The target is a bacterial TIR domain-containing protein. Its binding site spans helices and neighbouring loops, where a hydrophobic patch is bordered by charged side chains.

Target sequence: MGLCPMRIFLSHKGADKPMVREFKRTLEELGFDPWLDEDAMTAGVELERGILQGFKDSCAAVFFVTPSFQDESYLASEVNYAIQEKRAKQDRFAIVTLVFSDGPSKGIVPDLLKQYVWKEPTSEIEAFRELIRAIPIRVGSPTWK

Starting minibinder, 91 residues: SKKKKKKVKKQLKKAAAKMKDDQFSKKLKKLAKEVLKAIDNDSLSKKQIKKIRKKAVNEAIEMLQKLDDDKDLEVALKFFRIAVKFFFENQ

Backbone model:
Amino acid sequence: MGLCPMRIFLSHKGADKPMVREFKRTLEELGFDPWLDEDAMTAGVELERGILQGFKDSCAAVFFVTPSFQDESYLASEVNYAIQEKRAKQDRFAIVTLVFSDGPSKGIVPDLLKQYVWKEPTSEIEAFRELIRAIPIRVGSPTWK
Amino acid sequence: SKKKKKKVKKQLKKAAAKMKDDQFSKKLKKLAKEVLKAIDNDSLSKKQIKKIRKKAVNEAIEMLQKLDDDKDLEVALKFFRIAVKFFFENQ
């Protein structure tokens, strides 16, 4: 068993599932192991412990910040875990904050994530470009093996 | 299934030809050729094939990270979806 799977944690509000599902599918086809916070809950472990382990096993955390993404204590925990993992792994871990609009409403970056540069893509392909550019080089083996 | 290999090769060539970045297109074609040659080489062990695929995936990620054009990125993603499906499912 060589390198660990290329796991990427995808943090999103449930209302944004169609967009996030497309990102997840694309990442899987490239050999990554994308995890949704819902996947951590269905792993049969306690919610907080499952989420923390998901971040520890990941090379990146992606936050899909839409107008629906606001003000949940659950998401605040994910932000804190991602920051903790970034501090531990440095250049081996990426925090990718993607801000989206829904008409006149724009997602609001959580205060703790404002310390990192975020991107405001205008299309799904531009959003994916920012994600792929942030991923650390020399991650583990592809998951589709 | 040699039929599927020939069809996928045509799809890969067609996808690569749609790219505006000639240098990227040439690198993509070279990478695909190297992997296809390795898969068709019966004298390679499973371990050697695994190493070649791992190198190819890492090179593909590095190539994707350097693309500036959205149309080229869309084409490259379609190319890699085809290539990953082929290399994985035809083992």

All structures and binding outcomes here are model predictions, untested by experiment. The starting design, which is the first lead, meets the target through helices 3 and 4 and the loop between them. Each candidate is made from the current lead, and its mutations are kept only if it outperforms that lead in silico.

## Candidate 1

Binder Leu64, which rests against target Leu30 and Ile132, changes to Phe, and Glu74, against target Ile125, changes to Tyr. Predicted affinity falls. No reliable bound arrangement emerges, so neither ring can be singled out as the cause.

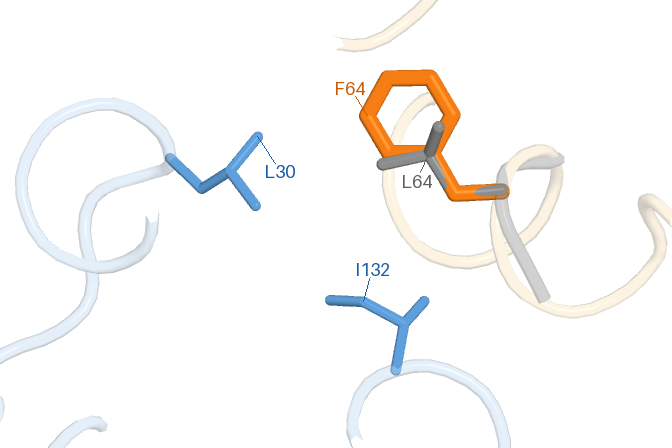
Leu64 to Phe is shown near target Leu30 and Ile132, with the old side chain gray, the new one orange and target residues blue. Here and below, any dashes link polar atoms that lie close in one sampled model; the description keeps to bonds found in a majority of the models.

## Candidate 2

The binder mutations are Val57 to Ile and Ile82 to Val. Val57 grazes target Met6 and Leu30, while Ile82 has no persistent contact. Predicted affinity is essentially unchanged, and the lead stays. Ile57 grazes only Leu30 and Val82 stays off the interface, consistent with conservative changes at marginal positions.

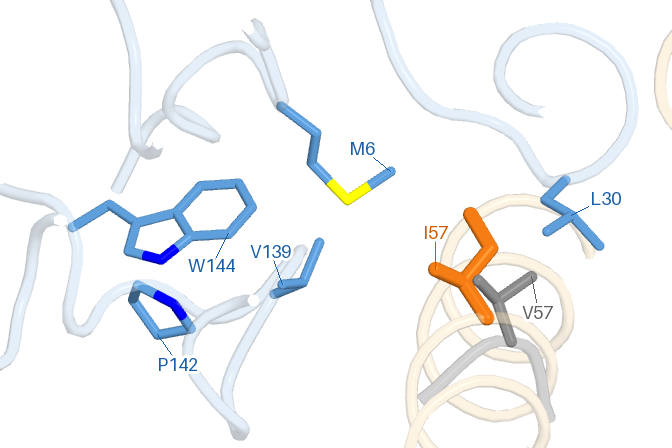
Val57 to Ile is shown with target Met6, Leu30, Val139, Pro142 and Trp144.

## Candidate 3

In binder helix 3, Asn58 changes to Tyr and Gln65 to Thr. Asn58 skims target Arg138 and Val139, whereas Gln65 hydrogen-bonds to the backbone of target Ile132 and Ile135. The pair underperforms in silico. The binder cannot be placed with confidence, though threonine is plausibly too short to keep those bonds.

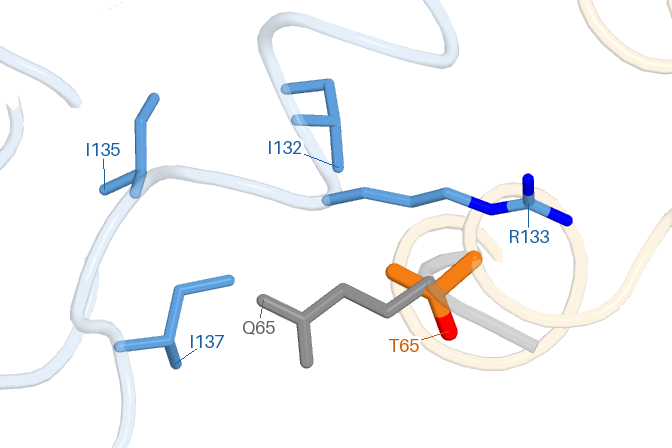
Gln65 to Thr is shown with target Ile132, Arg133, Ile135 and Ile137.

## Candidate 4

Binder Arg53, off the interface, changes to Ile, and Arg81 to His. Arg81 forms salt bridges with target Glu22 and Glu29 and a hydrogen bond to Thr26. The combination is predicted to diminish binding. Without a dependable complex the reason is uncertain, but the shorter, mostly neutral histidine may suit this acidic patch poorly.

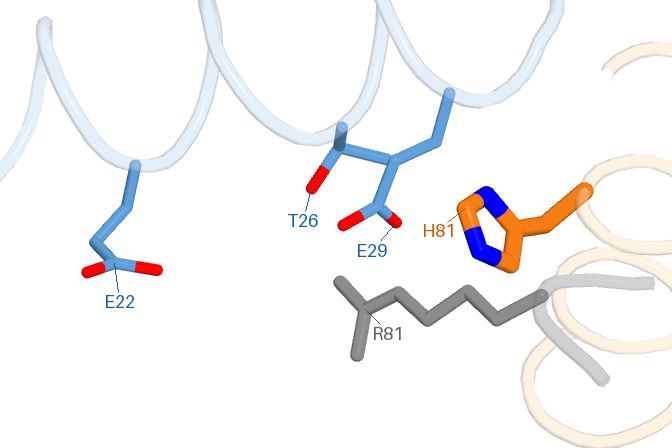
Arg81 to His is shown with target Glu22, Thr26 and Glu29.

## Candidate 5

Binder Asn58 to Tyr is paired with Leu64 to Phe. Asn58 only brushes target Arg138 and Val139, and Leu64 contacts target Leu30 and Ile132. Predicted affinity rises sharply, making this the current lead.

The binder shifts, and Tyr58 lies against target Leu3, Cys4, Met6 and Ile137 while hydrogen-bonding to the Cys4 backbone. Binder Phe64 and Leu77 touch target Ile132. Tyrosine probably suits these loops because its ring covers nonpolar surface while its hydroxyl can pair with the main chain. Both mutations also appear in earlier, unsuccessful pairs, so neither earns sole credit.

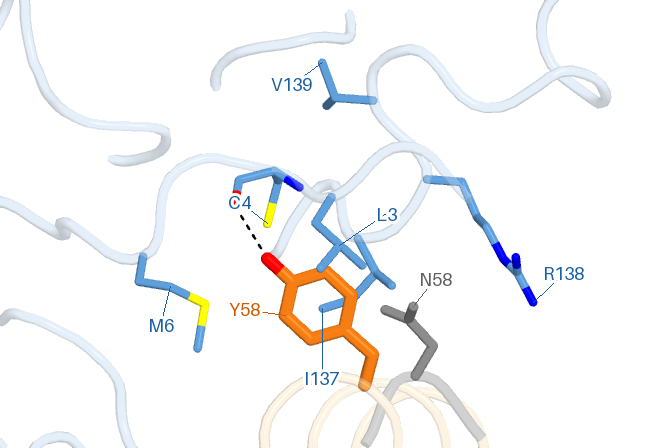
Asn58 to Tyr is shown with target Leu3, Cys4, Met6 and Ile137.

## Candidate 6

Binder Gln65, bonded to the backbone of target Ile132 and Ile135, changes to Thr. Loop residue Asp68, salt-bridged to target Arg133, changes to Lys. The candidate underperforms badly in silico. No trustworthy placement is found, though lost hydrogen bonds and a positive charge near Arg133 could both contribute.

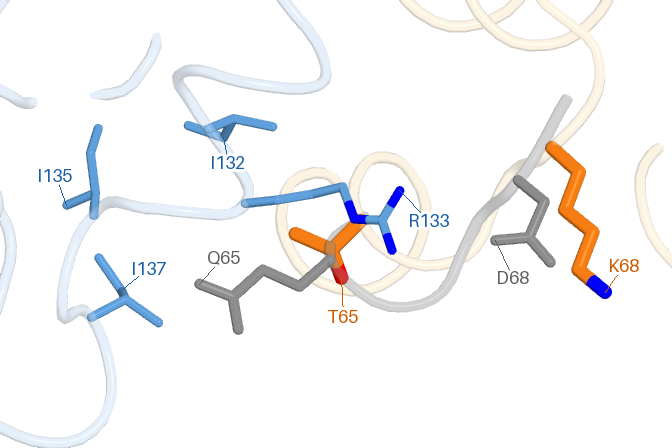
Gln65 to Thr and Asp68 to Lys are shown with target Ile132, Arg133, Ile135 and Ile137.

## Candidate 7

Asp22 to Lys and Gln91 to Asn alter binder loop residues with no lasting target contact. Predicted affinity falls. Neither replacement engages the target, yet the binder moves and its Phe64 and Leu77 lose target Ile132. The contacts do not explain this movement.

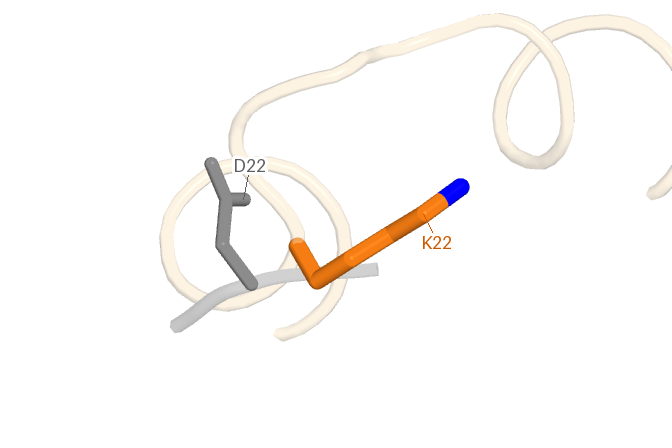
Asp22 to Lys is shown, with no target residue near enough to draw.

## Candidate 8

Binder Asp68 and Arg81, salt-bridged to target Arg133 and Glu29 respectively, both change to Glu. Together they are predicted to diminish binding. Both bridges disappear: Glu68 makes a backbone hydrogen bond to target Arg129, and Glu81 sits beside the equally negative Glu29. Repulsion is a likely factor, although the two effects cannot be separated.

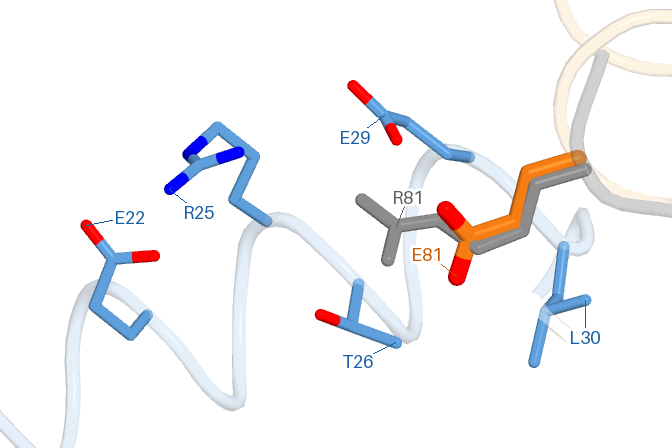
Arg81 to Glu is shown with target Glu22, Arg25, Thr26, Glu29 and Leu30.

## Candidate 9

The only mutation is Arg81 to Lys in binder helix 4. The arginine touches target Thr26 and Leu30 and pairs with Glu29, but also lies near the positive Arg25. The change is predicted to boost binding and is carried forward.

Lys81 retains the salt bridge and the Leu30 contact without the close approach to Arg25. Elsewhere, binder Lys54 gains a hydrogen bond to the target Cys4 backbone, and binder Val57 settles against target Met6. The smaller charged group may preserve attraction while easing repulsion.

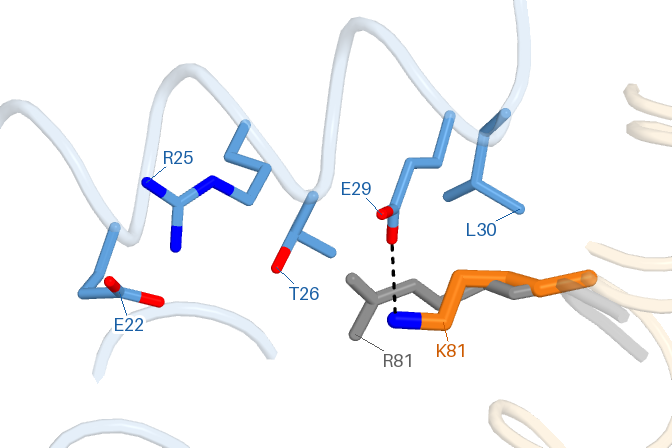
Arg81 to Lys is shown with target Glu22, Arg25, Thr26, Glu29 and Leu30.

## Candidate 10

Binder Gln65 to Thr is tested alone, replacing the hydrogen-bond partner of the target Ile132 and Ile135 backbone. Predicted affinity falls. Thr65 touches target Ile132 and Arg133 and makes a backbone hydrogen bond to the latter, but the glutamine's bonds are gone, as is that from binder Lys54 to target Cys4. In this setting the exchange appears unfavorable.

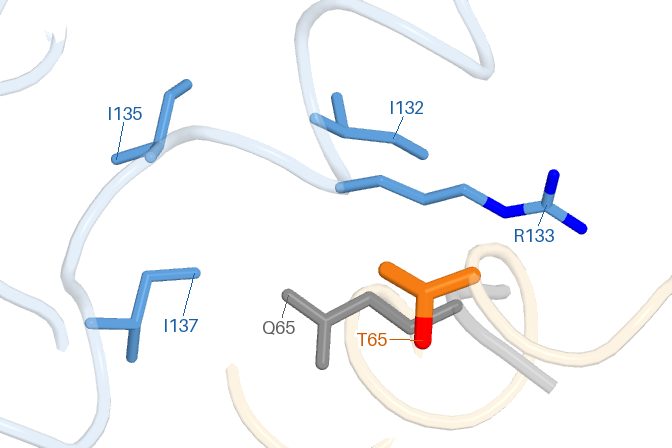
Gln65 to Thr is shown with target Ile132, Arg133, Ile135 and Ile137.

## Candidate 11

Leu73 in binder helix 4, nestled against target Ile125, Arg129 and Ile132, changes to Thr. Predicted affinity falls steeply. Thr73 keeps Ile125 and hydrogen-bonds to Arg129 but no longer reaches Ile132. The polar bond apparently cannot replace the hydrophobic surface that leucine buries.

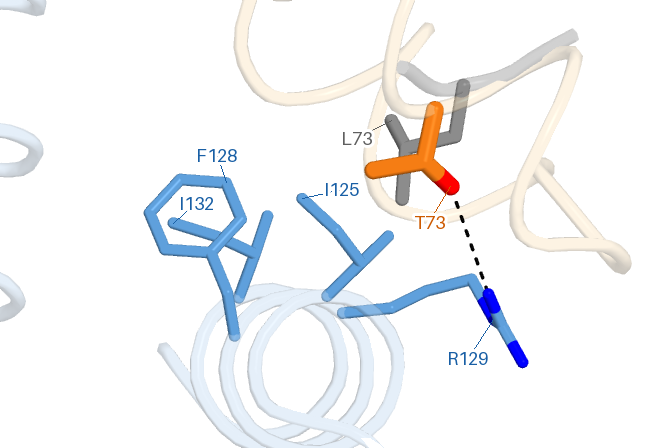
Leu73 to Thr is shown with target Ile125, Phe128, Arg129 and Ile132.

## Candidate 12

Binder Ile61, against target Ile132 and Ile137, changes to Leu, and Gln65, bonded to the target backbone, changes to Thr. The pair outperforms the current lead in silico and replaces it.

Leu61 contacts target Phe32 and Ile132, while Thr65 lies against target Ile132 and Arg133. Because Thr65 alone underperforms on the same lead, Leu61 makes the difference, perhaps because branching farther from the backbone lets it fit against Phe32. Whether it needs Thr65 is untested.

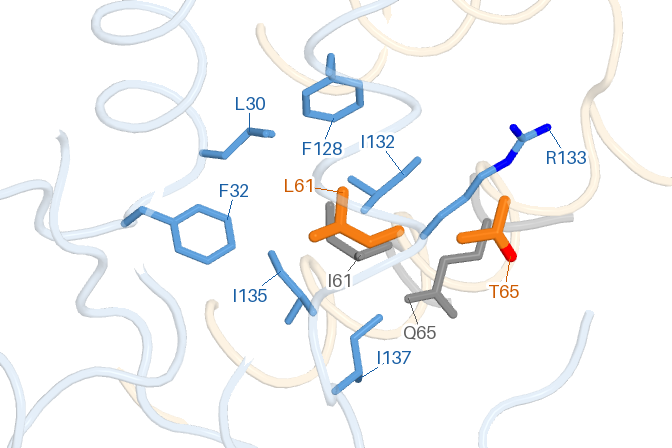
Ile61 to Leu and Gln65 to Thr are shown with target Phe32, Ile132, Arg133 and Ile137.

## Candidate 13

Binder Leu61, which contacts target Phe32 and Ile132, changes to Phe. This is predicted to diminish binding greatly. Phe61 keeps both partners, while binder Val57 loses target Leu30 and binder Phe64 gains target Ile132. The rigid ring may be too bulky, though these modest changes hardly explain so large a loss.

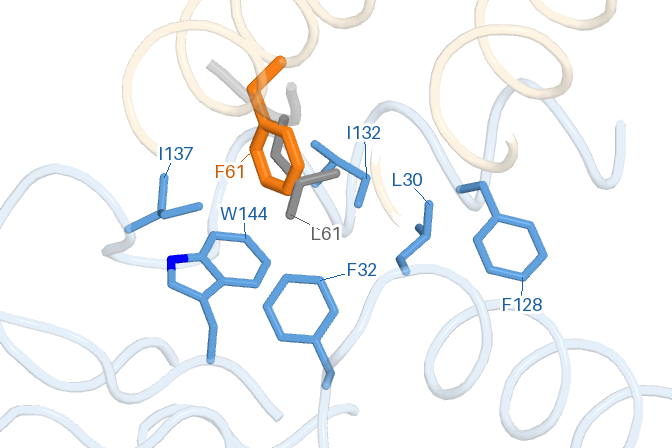
Leu61 to Phe is shown with target Leu30, Phe32, Phe128 and Ile132.

## Candidate 14

Binder Asp22 changes to Lys and Phe87, in helix 4, to Leu; neither consistently touches the target. The candidate underperforms by a wide margin in silico. Both replacements remain off the interface, but the binder shifts and its Lys54 loses target Leu3, Cys4 and Met6. The effect is presumably indirect.

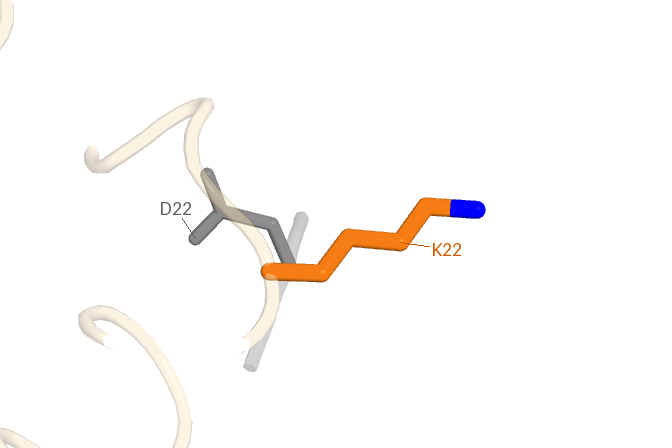
Asp22 to Lys is shown with the old binder overlaid on the new pose and no target residue in drawing range.

## Candidate 15

Binder Leu67 to Ala accompanies Phe87 to Leu. Leu67, in the connecting loop, makes a backbone hydrogen bond to target Arg129, and Phe87 has no stable target partner. Predicted affinity falls. Ala67 keeps the bond and Leu87 reaches target Trp144, but the repositioned binder again loses its Lys54 contacts, which may outweigh the gain.

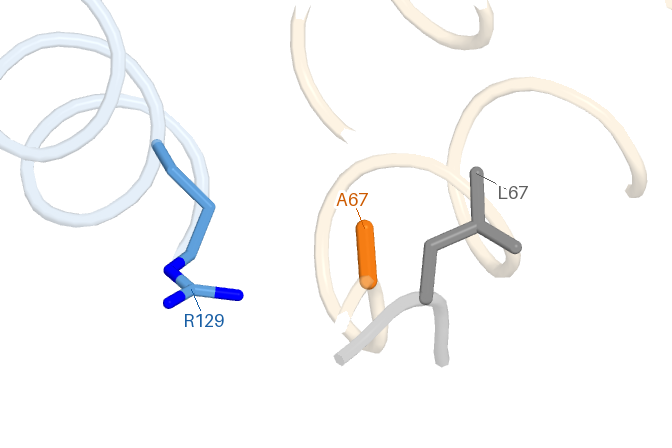
Leu67 to Ala is shown with target Arg129.

## Candidate 16

Binder Val57, now seated against target Met6 and Leu30, changes to Ile, and Lys71, off the interface, changes to His. The pair is predicted to diminish binding severely. Ile57 merely grazes Leu30, and binder Lys85 loses its salt bridge to target Glu29. Position 57 may have less room than in candidate 2, although His71 could also be responsible.

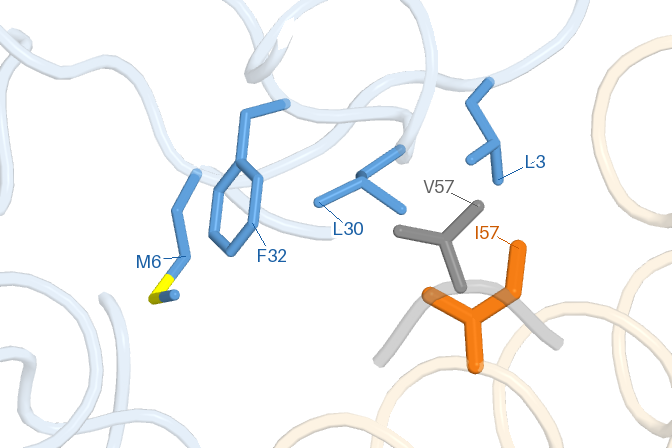
Val57 to Ile is shown with target Leu3, Met6, Leu30 and Phe32.

## Candidate 17

Binder Glu62, which touches target Ile137 and forms a salt bridge with Arg138, changes to Arg. Binder Glu74, against target Ile125, changes to Gln. Predicted affinity falls sharply. Gln74 keeps its contact, but Arg62 disengages and the binder shifts, losing its Lys54 contacts. Charge reversal opposite Arg138 is the likelier cause, though it is not tested alone.

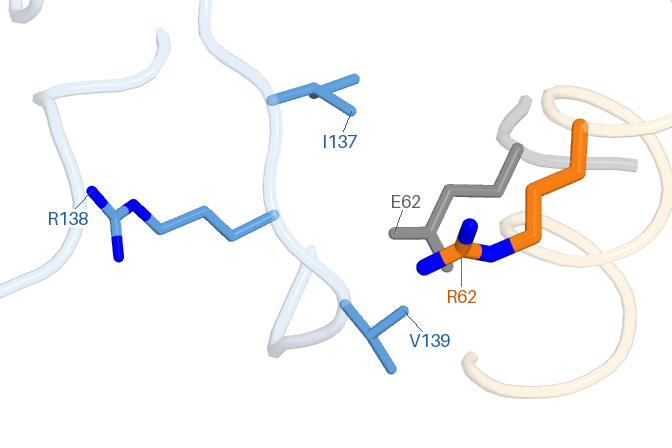
Glu62 to Arg is shown with target Ile137, Arg138 and Val139.

## Final design and target preferences

Candidate 12 is the best overall and far outperforms the starting design in silico, with a confidently modelled interface. It carries Asn58 to Tyr, Ile61 to Leu, Leu64 to Phe, Gln65 to Thr and Arg81 to Lys.

Final sequence: SKKKKKKVKKQLKKAAAKMKDDQFSKKLKKLAKEVLKAIDNDSLSKKQIKKIRKKAVYEALEMFTKLDDDKDLEVALKFFKIAVKFFFENQ

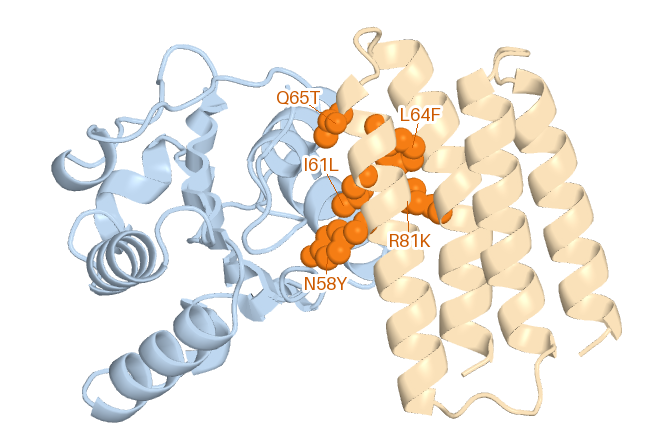
The final complex is shown with the target pale blue, the binder pale orange and the mutated side chains as orange spheres.

The predictions favor a closely fitted hydrophobic centre. On binder helix 3, this means tyrosine at 58 against the target loops, leucine rather than isoleucine or phenylalanine at 61 against target Phe32 and Ile132, and probably a compact valine at 57. Threonine at 65 is favored only alongside Leu61. On helix 4, position 73 prefers leucine to a small polar residue, while Leu77 covers target Leu30 and Phe128.

Around this centre, the predictions favor complementary charge: binder Lys81 and Lys85 facing target Glu29, binder Glu62 facing target Arg138, and binder Asp68 and Asp70 near target Arg129. Binder Lys54 bonds to the backbone of target Leu3 and Cys4, and loss of its contacts repeatedly accompanies lower predicted affinity. The changes to avoid are reversing these charges, adding bulk at 61 and removing hydrophobic surface at 73, and even mutations away from the interface cannot be assumed harmless.